# Editing a minibinder against CyaY

The binder covers a face of β-sheet on the iron-sulfur cluster assembly protein CyaY, along with neighboring loops and a short helical turn. This surface mixes an exposed tryptophan and other nonpolar side chains with polar and charged ones.

Target sequence: MKDHEYHALTDAFFQYVEDTVDAGYPDIDCERAGGVLTLSFENKTKVIINKQEPLHQIWVATRENGFHFELQGESWIDNRFGHELKTLLSKACTTQAGEPVQFP

Starting binder, 90 residues: SETMRLVEKVIKNPEFIKKLDIYQVLDVLAALVFLYEETGDEKYIKIAEALVKYGKELIKGNEKWRKTFENLINLIPKEVKEILKKVFNQ

The predicted pose of the binder on its target:
């Protein structure tokens, strides 16, 4: 995968997360700074989504764990636990928000 | 949680840092910064410095990982970032 392909995919994903949060979850603050997307919750916890361009990976840091996603076919799959990115993010945000949060 | 289990081990025995792989170093580093921000306890920053030093040695000679680690340090909040950048650049 070339760097411009990586950025096209990851920028689209960041925009999707921003749009989803802004449209449906007013109690979650979403802030983007360069290659980092930060979700801030009412309980003062965060979920950080970070581009790791040199590795072509997405790093998600939750309150409890870090996950390092690689593109496998059409899906971003965590390289240690096998989680799919949208599913993991939905679960983490649900836990930290205290209400259902989904990234379909 | 896996990350908090590792944090507890590193706090109790700093030599445990040498058992961590690079992904674990990154995850534990982030957790220690969060703990420092929540508590103000300087012990978490001291351990974070040791992790950065170890992580630097662990990735020695790997340019992709050097850039990755450097990028992650630059994301850390300002008051902690300068401390950790100094250690990384030594």
């Amino acid at each position: 995968m070339k760097d411009h392909e990586y950025h096209a995919l990851t920028d689209a994903f960041f925009q999707y997360v921003e749009d989803t949060v802004d449209a449906g979850y007013p109690d979650i603050d979403c802030e983007r700074a360069g290659g980092v997307l930060t979700l801030s919750f009412e309980n003062k916890t965060k979920v950080i989504i970070n581009k790791q361009e040199p590795l072509h990976q997405i790093w998600v840091a939750t309150r409890e764990n870090g996950f390092h996603f690689e593109l496998q076919g059409e899906s971003w799959i965590d390289n240690r636990f096998g989680h799919e990115l949208k599913t993991l993010l939905s679960k983490a945000c649900t836990t930290q928000a205290g209400e259902p949060v989904q990234f379909p | 949680s896996e990350t908090m289990r590792l944090v507890e081990k590193v706090i109790k025995n700093p030599e445990f840092i040498k058992k961590l792989d690079i992904y674990q170093v990154l995850d534990v580093l982030a957790a220690l910064v969060f703990l420092y921000e929540e508590t103000g306890d300087e012990k978490y920053i001291k351990i974070a410095e040791a992790l950065v030093k170890y992580g630097k040695e662990l990735i020695k000679g790997n340019e992709k990982w050097r850039k990755t680690f450097e990028n992650l340090i630059n994301l850390i909040p300002k008051e902690v970032k300068e401390i950790l950048k100094k250690v990384f650049n030594q």

Every structure and binding effect described here is predicted, not measured. Each round edits the reference, meaning the best binder so far.

## Round 1: Y23T and D27E

What happens when helix 3 trades a ring for threonine and lengthens an acid? The predicted effect is negative. Y23 hydrogen-bonds to target Q57 and N79, and D27 to target W59 and H68. The variant cannot be placed reliably, and neither edit can be blamed alone.

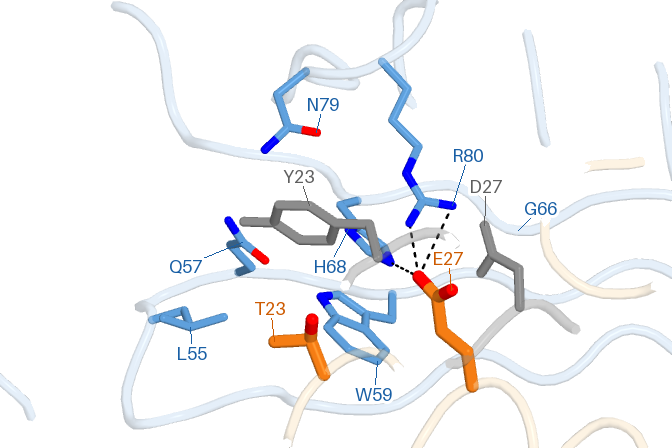
Y23T and D27E, with old side chains gray, new ones orange, and target residues including Q57, W59 and H68 blue. Dashes in these pictures mark polar contacts in a single prediction; the discussion ignores those that don't recur across predictions.

## Round 2: K67F and T68L

Does making helix 5 more hydrophobic matter? The predicted effect is neutral, so the reference stays. Old and new side chains meet the same target residues: P54 from position 67, and Q52 and L55 from position 68.

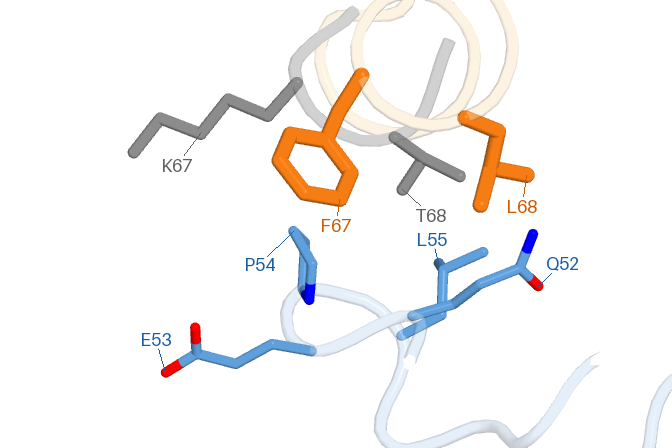
K67F and T68L beside target Q52, P54 and L55.

## Round 3: S1G

What comes of removing the first residue's side chain? The predicted effect is strongly positive, and this becomes the reference. Where serine hydrogen-bonds to the backbone of target E64, glycine bonds to that residue through its own backbone. Binder E2 and T3 gain hydrogen bonds to the backbones of target E64 and G66. Glycine's flexibility may let the terminus settle along this loop.

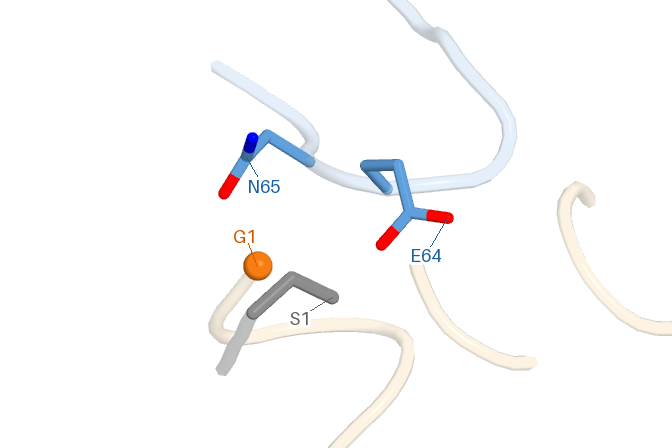
S1G beside target E64 and N65.

## Round 4: M4H and N71E

How do histidine in helix 1 and glutamate in helix 5 fare? Their predicted effect is neutral, and neither is kept. H4 adds a backbone hydrogen bond with target E64 but loses methionine's contact with target R63. E71 sits near the like-charged target E53, so gains and costs may cancel.

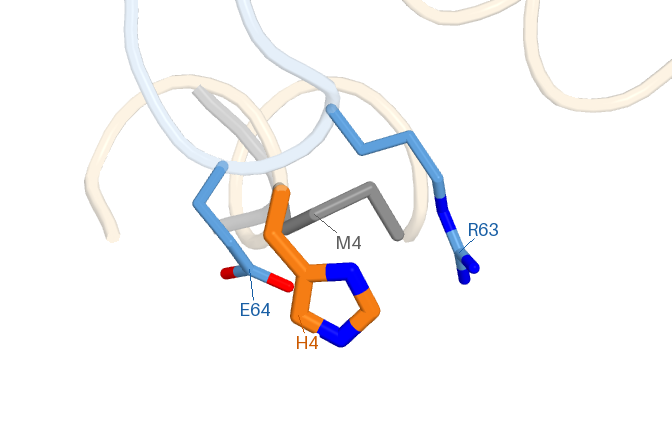
M4H beside target R63 and E64.

## Round 5: E38D

What if an acid in helix 3 is shortened? The reference stands, as the predicted effect is neutral. The salt bridge from E38 to target R63 disappears, which suggests that it contributes little.

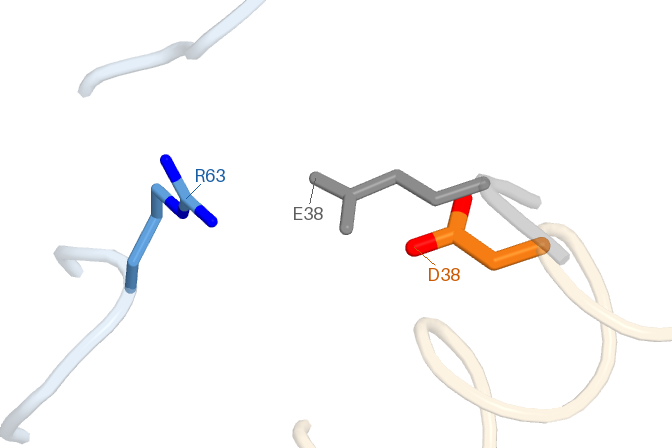
E38D near target R63.

## Round 6: E2Y and L75H

What do new rings in helices 1 and 5 bring? The predicted effect is positive, and both carry forward. Y2 retains its backbone hydrogen bonds and reaches target R80 and F81, good partners for an aromatic ring. H75 rests on target V36, as leucine does. Tyrosine's added contacts could explain the gain, but the edits are not tested separately.

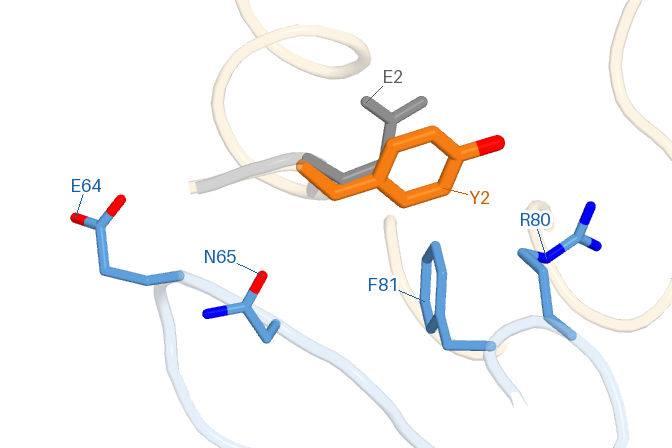
E2Y with target E64, N65, R80 and F81.

## Round 7: D27I

How does isoleucine compare with aspartate in helix 3? Its predicted effect is strongly negative. Isoleucine cannot reproduce D27's hydrogen bonds to target W59 and H68, which probably explains why no dependable complex emerges.

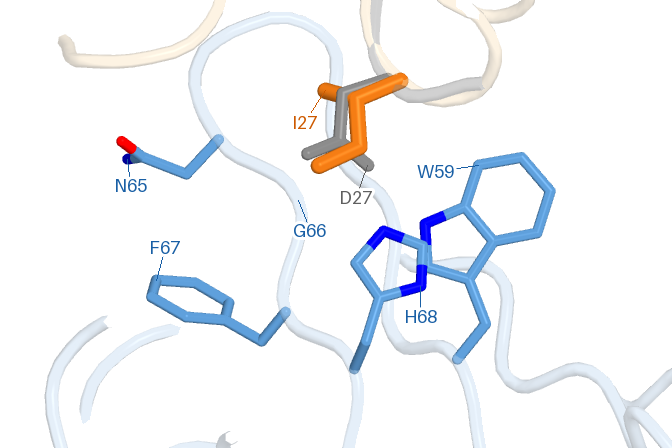
D27I overlaid on the reference pose, near target W59 and H68.

## Round 8: Y23F and A30S

What if helix 3 loses one hydroxyl and gains another? The pair has a strongly negative predicted effect. F23 still touches target H68 but lacks tyrosine's hydrogen bond to target Q57. S30 only grazes target W59, against which alanine rests, and the binder's first two residues lose their bonds to target E64. Either edit could be responsible.

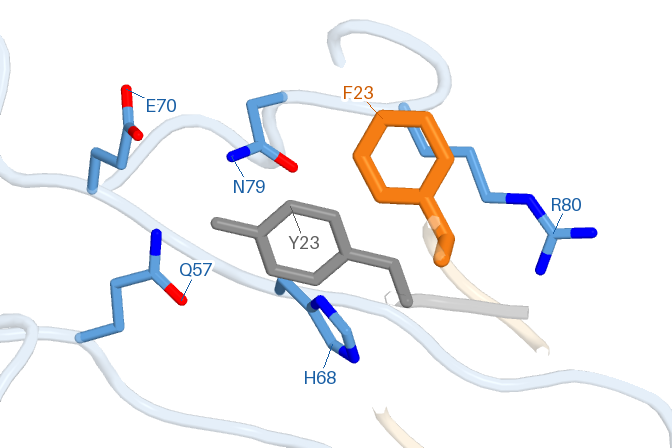
Y23F among target Q57, H68, N79 and R80.

## Round 9: T3V, M4R, A31M and T68V

What follows from editing helices 1, 3 and 5 together? The predicted effect is positive, and all four edits enter the reference. R4 forms a salt bridge with target E64 and hydrogen-bonds to the loop's backbone, despite the like charge of target R63 nearby. V3 trades threonine's bond to target G66 for a backbone bond to target N65.

M31 meets target E64, whereas alanine meets target R63. V68 extends its position's contact from target L55 to P54 and W59, a patch that plausibly suits valine. No single edit can take the credit.

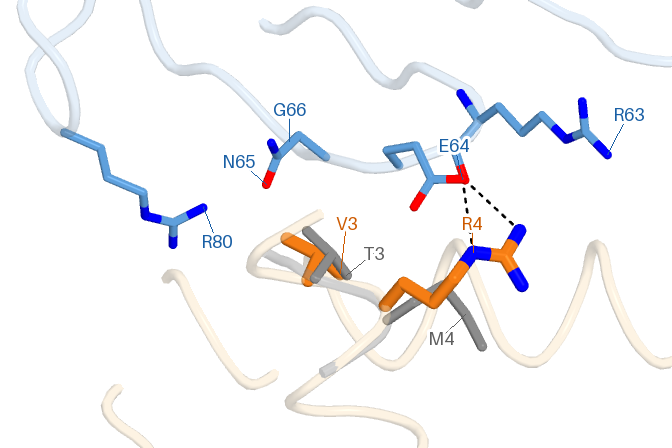
T3V and M4R along target R63, E64, N65 and G66.

## Round 10: Y2L, R4K, V68L and N71I

How do three aliphatic residues and a lysine fare in helices 1 and 5? Together, their predicted effect is strongly negative. L2 loses the ring's contacts with target R80 and F81, and K4 loses arginine's salt bridge and hydrogen bonds despite having the same charge. L68 gives up target L55 and W59 while gaining Q52, and position 71 stays peripheral. These losses probably add up.

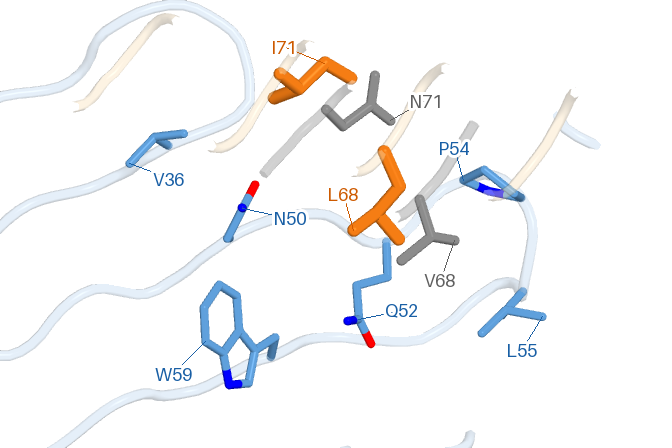
V68L and N71I near target N50, Q52, P54 and L55.

## Round 11: R4H, L26F, F34D and K64Y

What about three new rings and an acid, spread over three helices? The predicted effect is strongly negative. The edits replace R4, which pairs with target E64, and L26, which leans on target W59, while F34 and K64 only skim the target. With no trustworthy pose for the variant, the cause is unresolved.

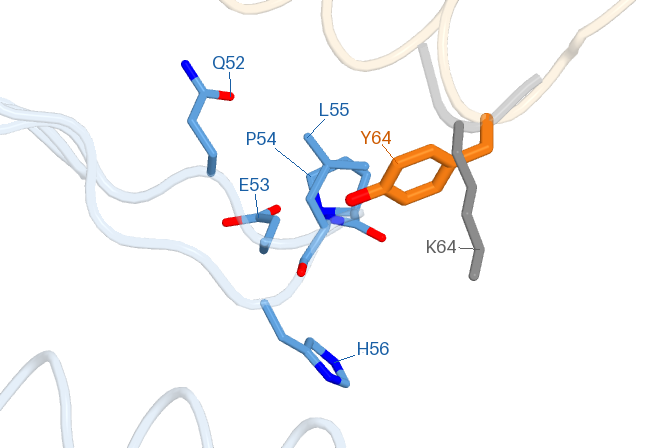
K64Y overlaid on the reference pose, near target P54 and L55.

## Round 12: F88L

Does a smaller side chain in helix 6 make a difference? The predicted effect is neutral, and F88 stays. Neither residue makes lasting contact with the target.

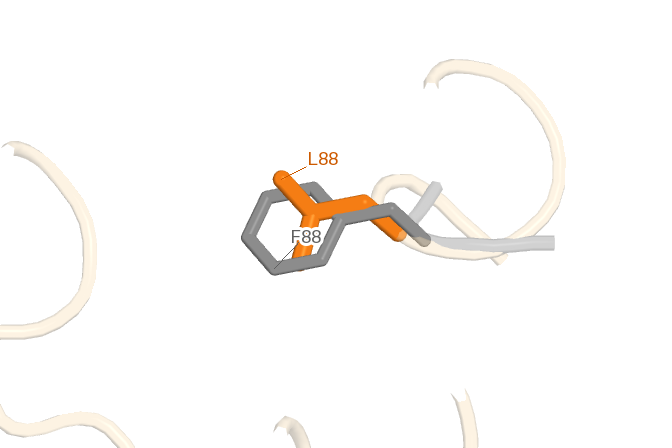
F88L, with no target residue close enough to draw.

## Round 13: R4Y and D27L

What happens when helices 1 and 3 each give up a charge? A strongly negative effect is predicted. Y4 lets go of the target loop. L27 touches target W59 but lacks aspartate's hydrogen bond to target H68 and salt bridge to target R80. The binder shifts, plausibly because both polar anchors are gone.

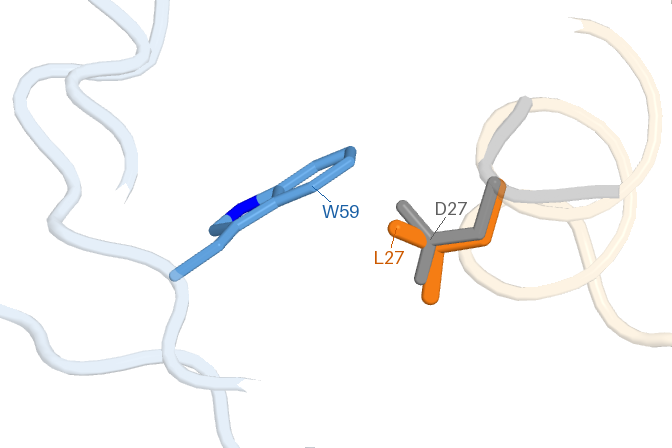
D27L beside target W59, with the old binder overlaid on the new pose.

## Round 14: V3T, M31A, V68A and H75N

Where do smaller or more polar residues in three helices lead? The predicted effect comes out neutral, leaving the reference unchanged. A31 loses target E64, A68 loses target W59, and binder R4 loses its salt bridge. New hydrogen bonds may compensate: T3 to target G66, the A68 backbone to target Q52, and N75 to target N50.

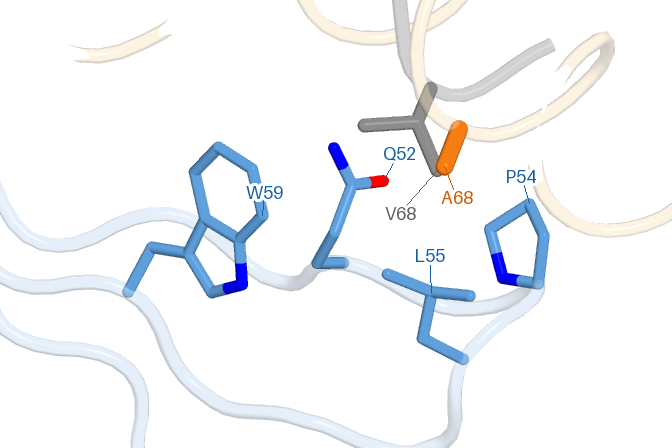
V68A with target Q52, P54, L55 and W59.

## Round 15: D27M and K64L

What if nonpolar residues replace charges in helices 3 and 5? The predicted effect is strongly negative, and the binder's placement becomes uncertain. K64 only brushes target P54 and L55, so losing D27's bonds to target H68 and R80 is the likelier cause, in line with round 7.

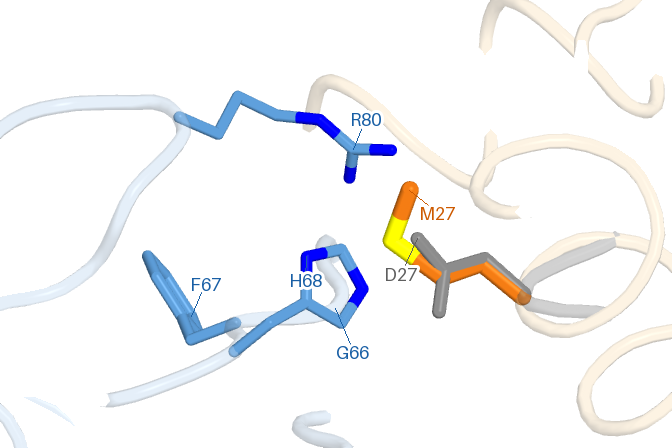
D27M overlaid on the reference pose, near target H68 and R80.

## Round 16: Y23G and V68E

How does the design respond to glycine in helix 3 and glutamate in helix 5? The effect is predicted to be strongly negative, with no convincing pose. Glycine removes a side chain that lies against target W59 and H68 and bonds to target Q57 and N79. Glutamate would bring charge to valine's nonpolar patch, so both edits may contribute.

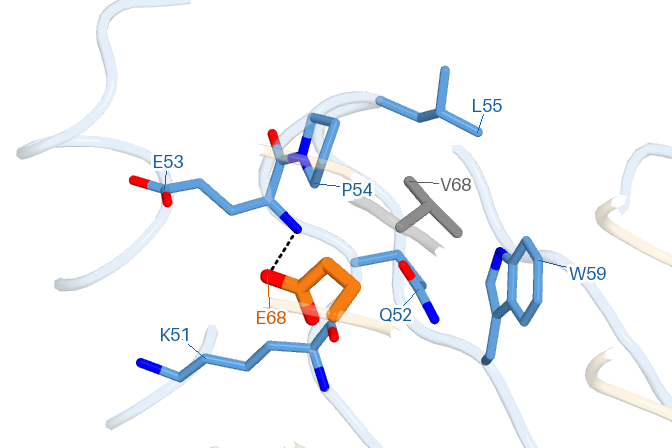
V68E near target E53, P54, L55 and W59.

## Round 17: Y23N and D27S

What do small polar residues do in helix 3? Their predicted effect is strongly negative, and no clear binding arrangement appears. Both can hydrogen-bond, but they presumably lack the reach and charge with which Y23 and D27 engage target Q57, H68 and R80.

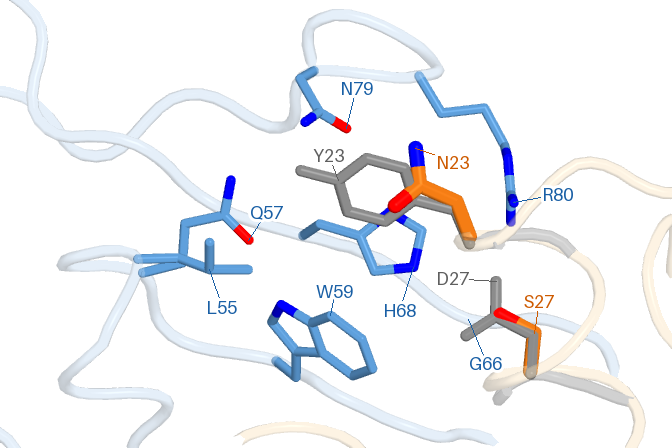
Y23N and D27S overlaid on the reference pose, near target Q57, W59, H68 and R80.

## Round 18: A30Q and L72F

What results from larger side chains in helices 3 and 5? The predicted effect is positive, and both are kept. Their own contacts do not explain it: Q30 just grazes target I48 and A61, while F72 skims target N50 and Q52 and loses leucine's contact with W59. The benefit may be indirect, since binder F34 gains contact with target A61, binder K64 with target P54, and binder E37 forms a salt bridge with target K46.

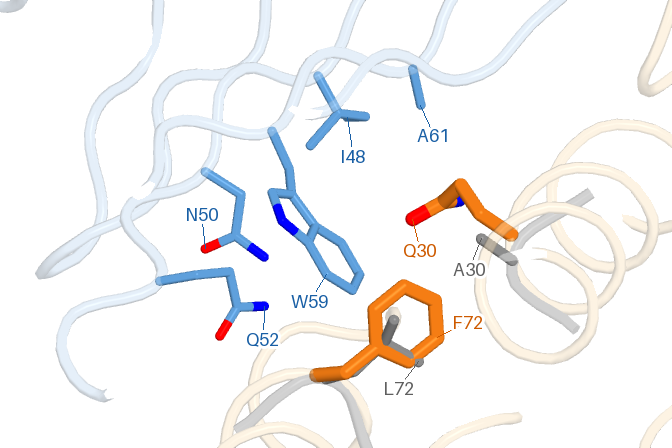
A30Q and L72F among target I48, N50, Q52, W59 and A61.

## The resulting design

The best design comes from round 18 and is predicted to bind far better than the start. It carries S1G, E2Y, T3V, M4R, A30Q, A31M, T68V, L72F and L75H.

Final sequence: GYVRRLVEKVIKNPEFIKKLDIYQVLDVLQMLVFLYEETGDEKYIKIAEALVKYGKELIKGNEKWRKVFENFINHIPKEVKEILKKVFNQ

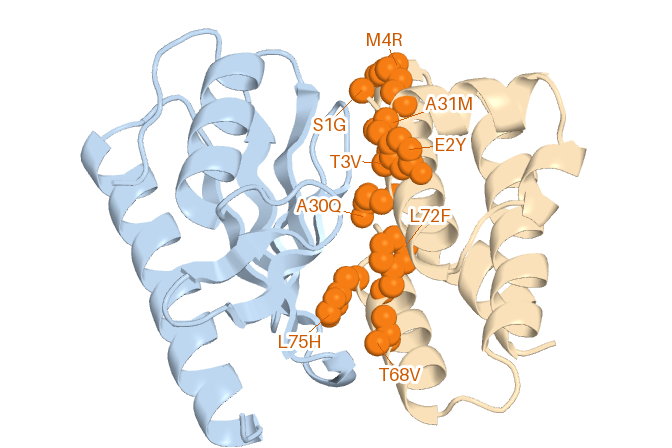
The final complex, with the target pale blue, the binder pale orange, and side chains that differ from the start as orange spheres.

## What CyaY wants from a binder

The predictions favor a central pair in helix 3: tyrosine at 23, facing target Q57, W59 and H68, and aspartate at 27, engaging target H68 and R80. Every variant that replaces either fares worse, although only D27I isolates a single edit.

At the N-terminus, they favor glycine at 1 and backbone hydrogen bonds to target E64 and N65. Grouped edits also support tyrosine at 2, against target R80 and F81, and arginine at 4, paired with target E64.

Binder L26, W65 and V68 cover the nonpolar patch of target P54, L55 and W59, and a compact, uncharged residue looks safest at 68. Binder positions 38, 67, 75 and 88 tolerate the substitutions tried. Above all, the predictions favor avoiding a nonpolar residue at 27, the loss of tyrosine's ring or hydroxyl at 23, and edits that loosen the N-terminus from the target's loop.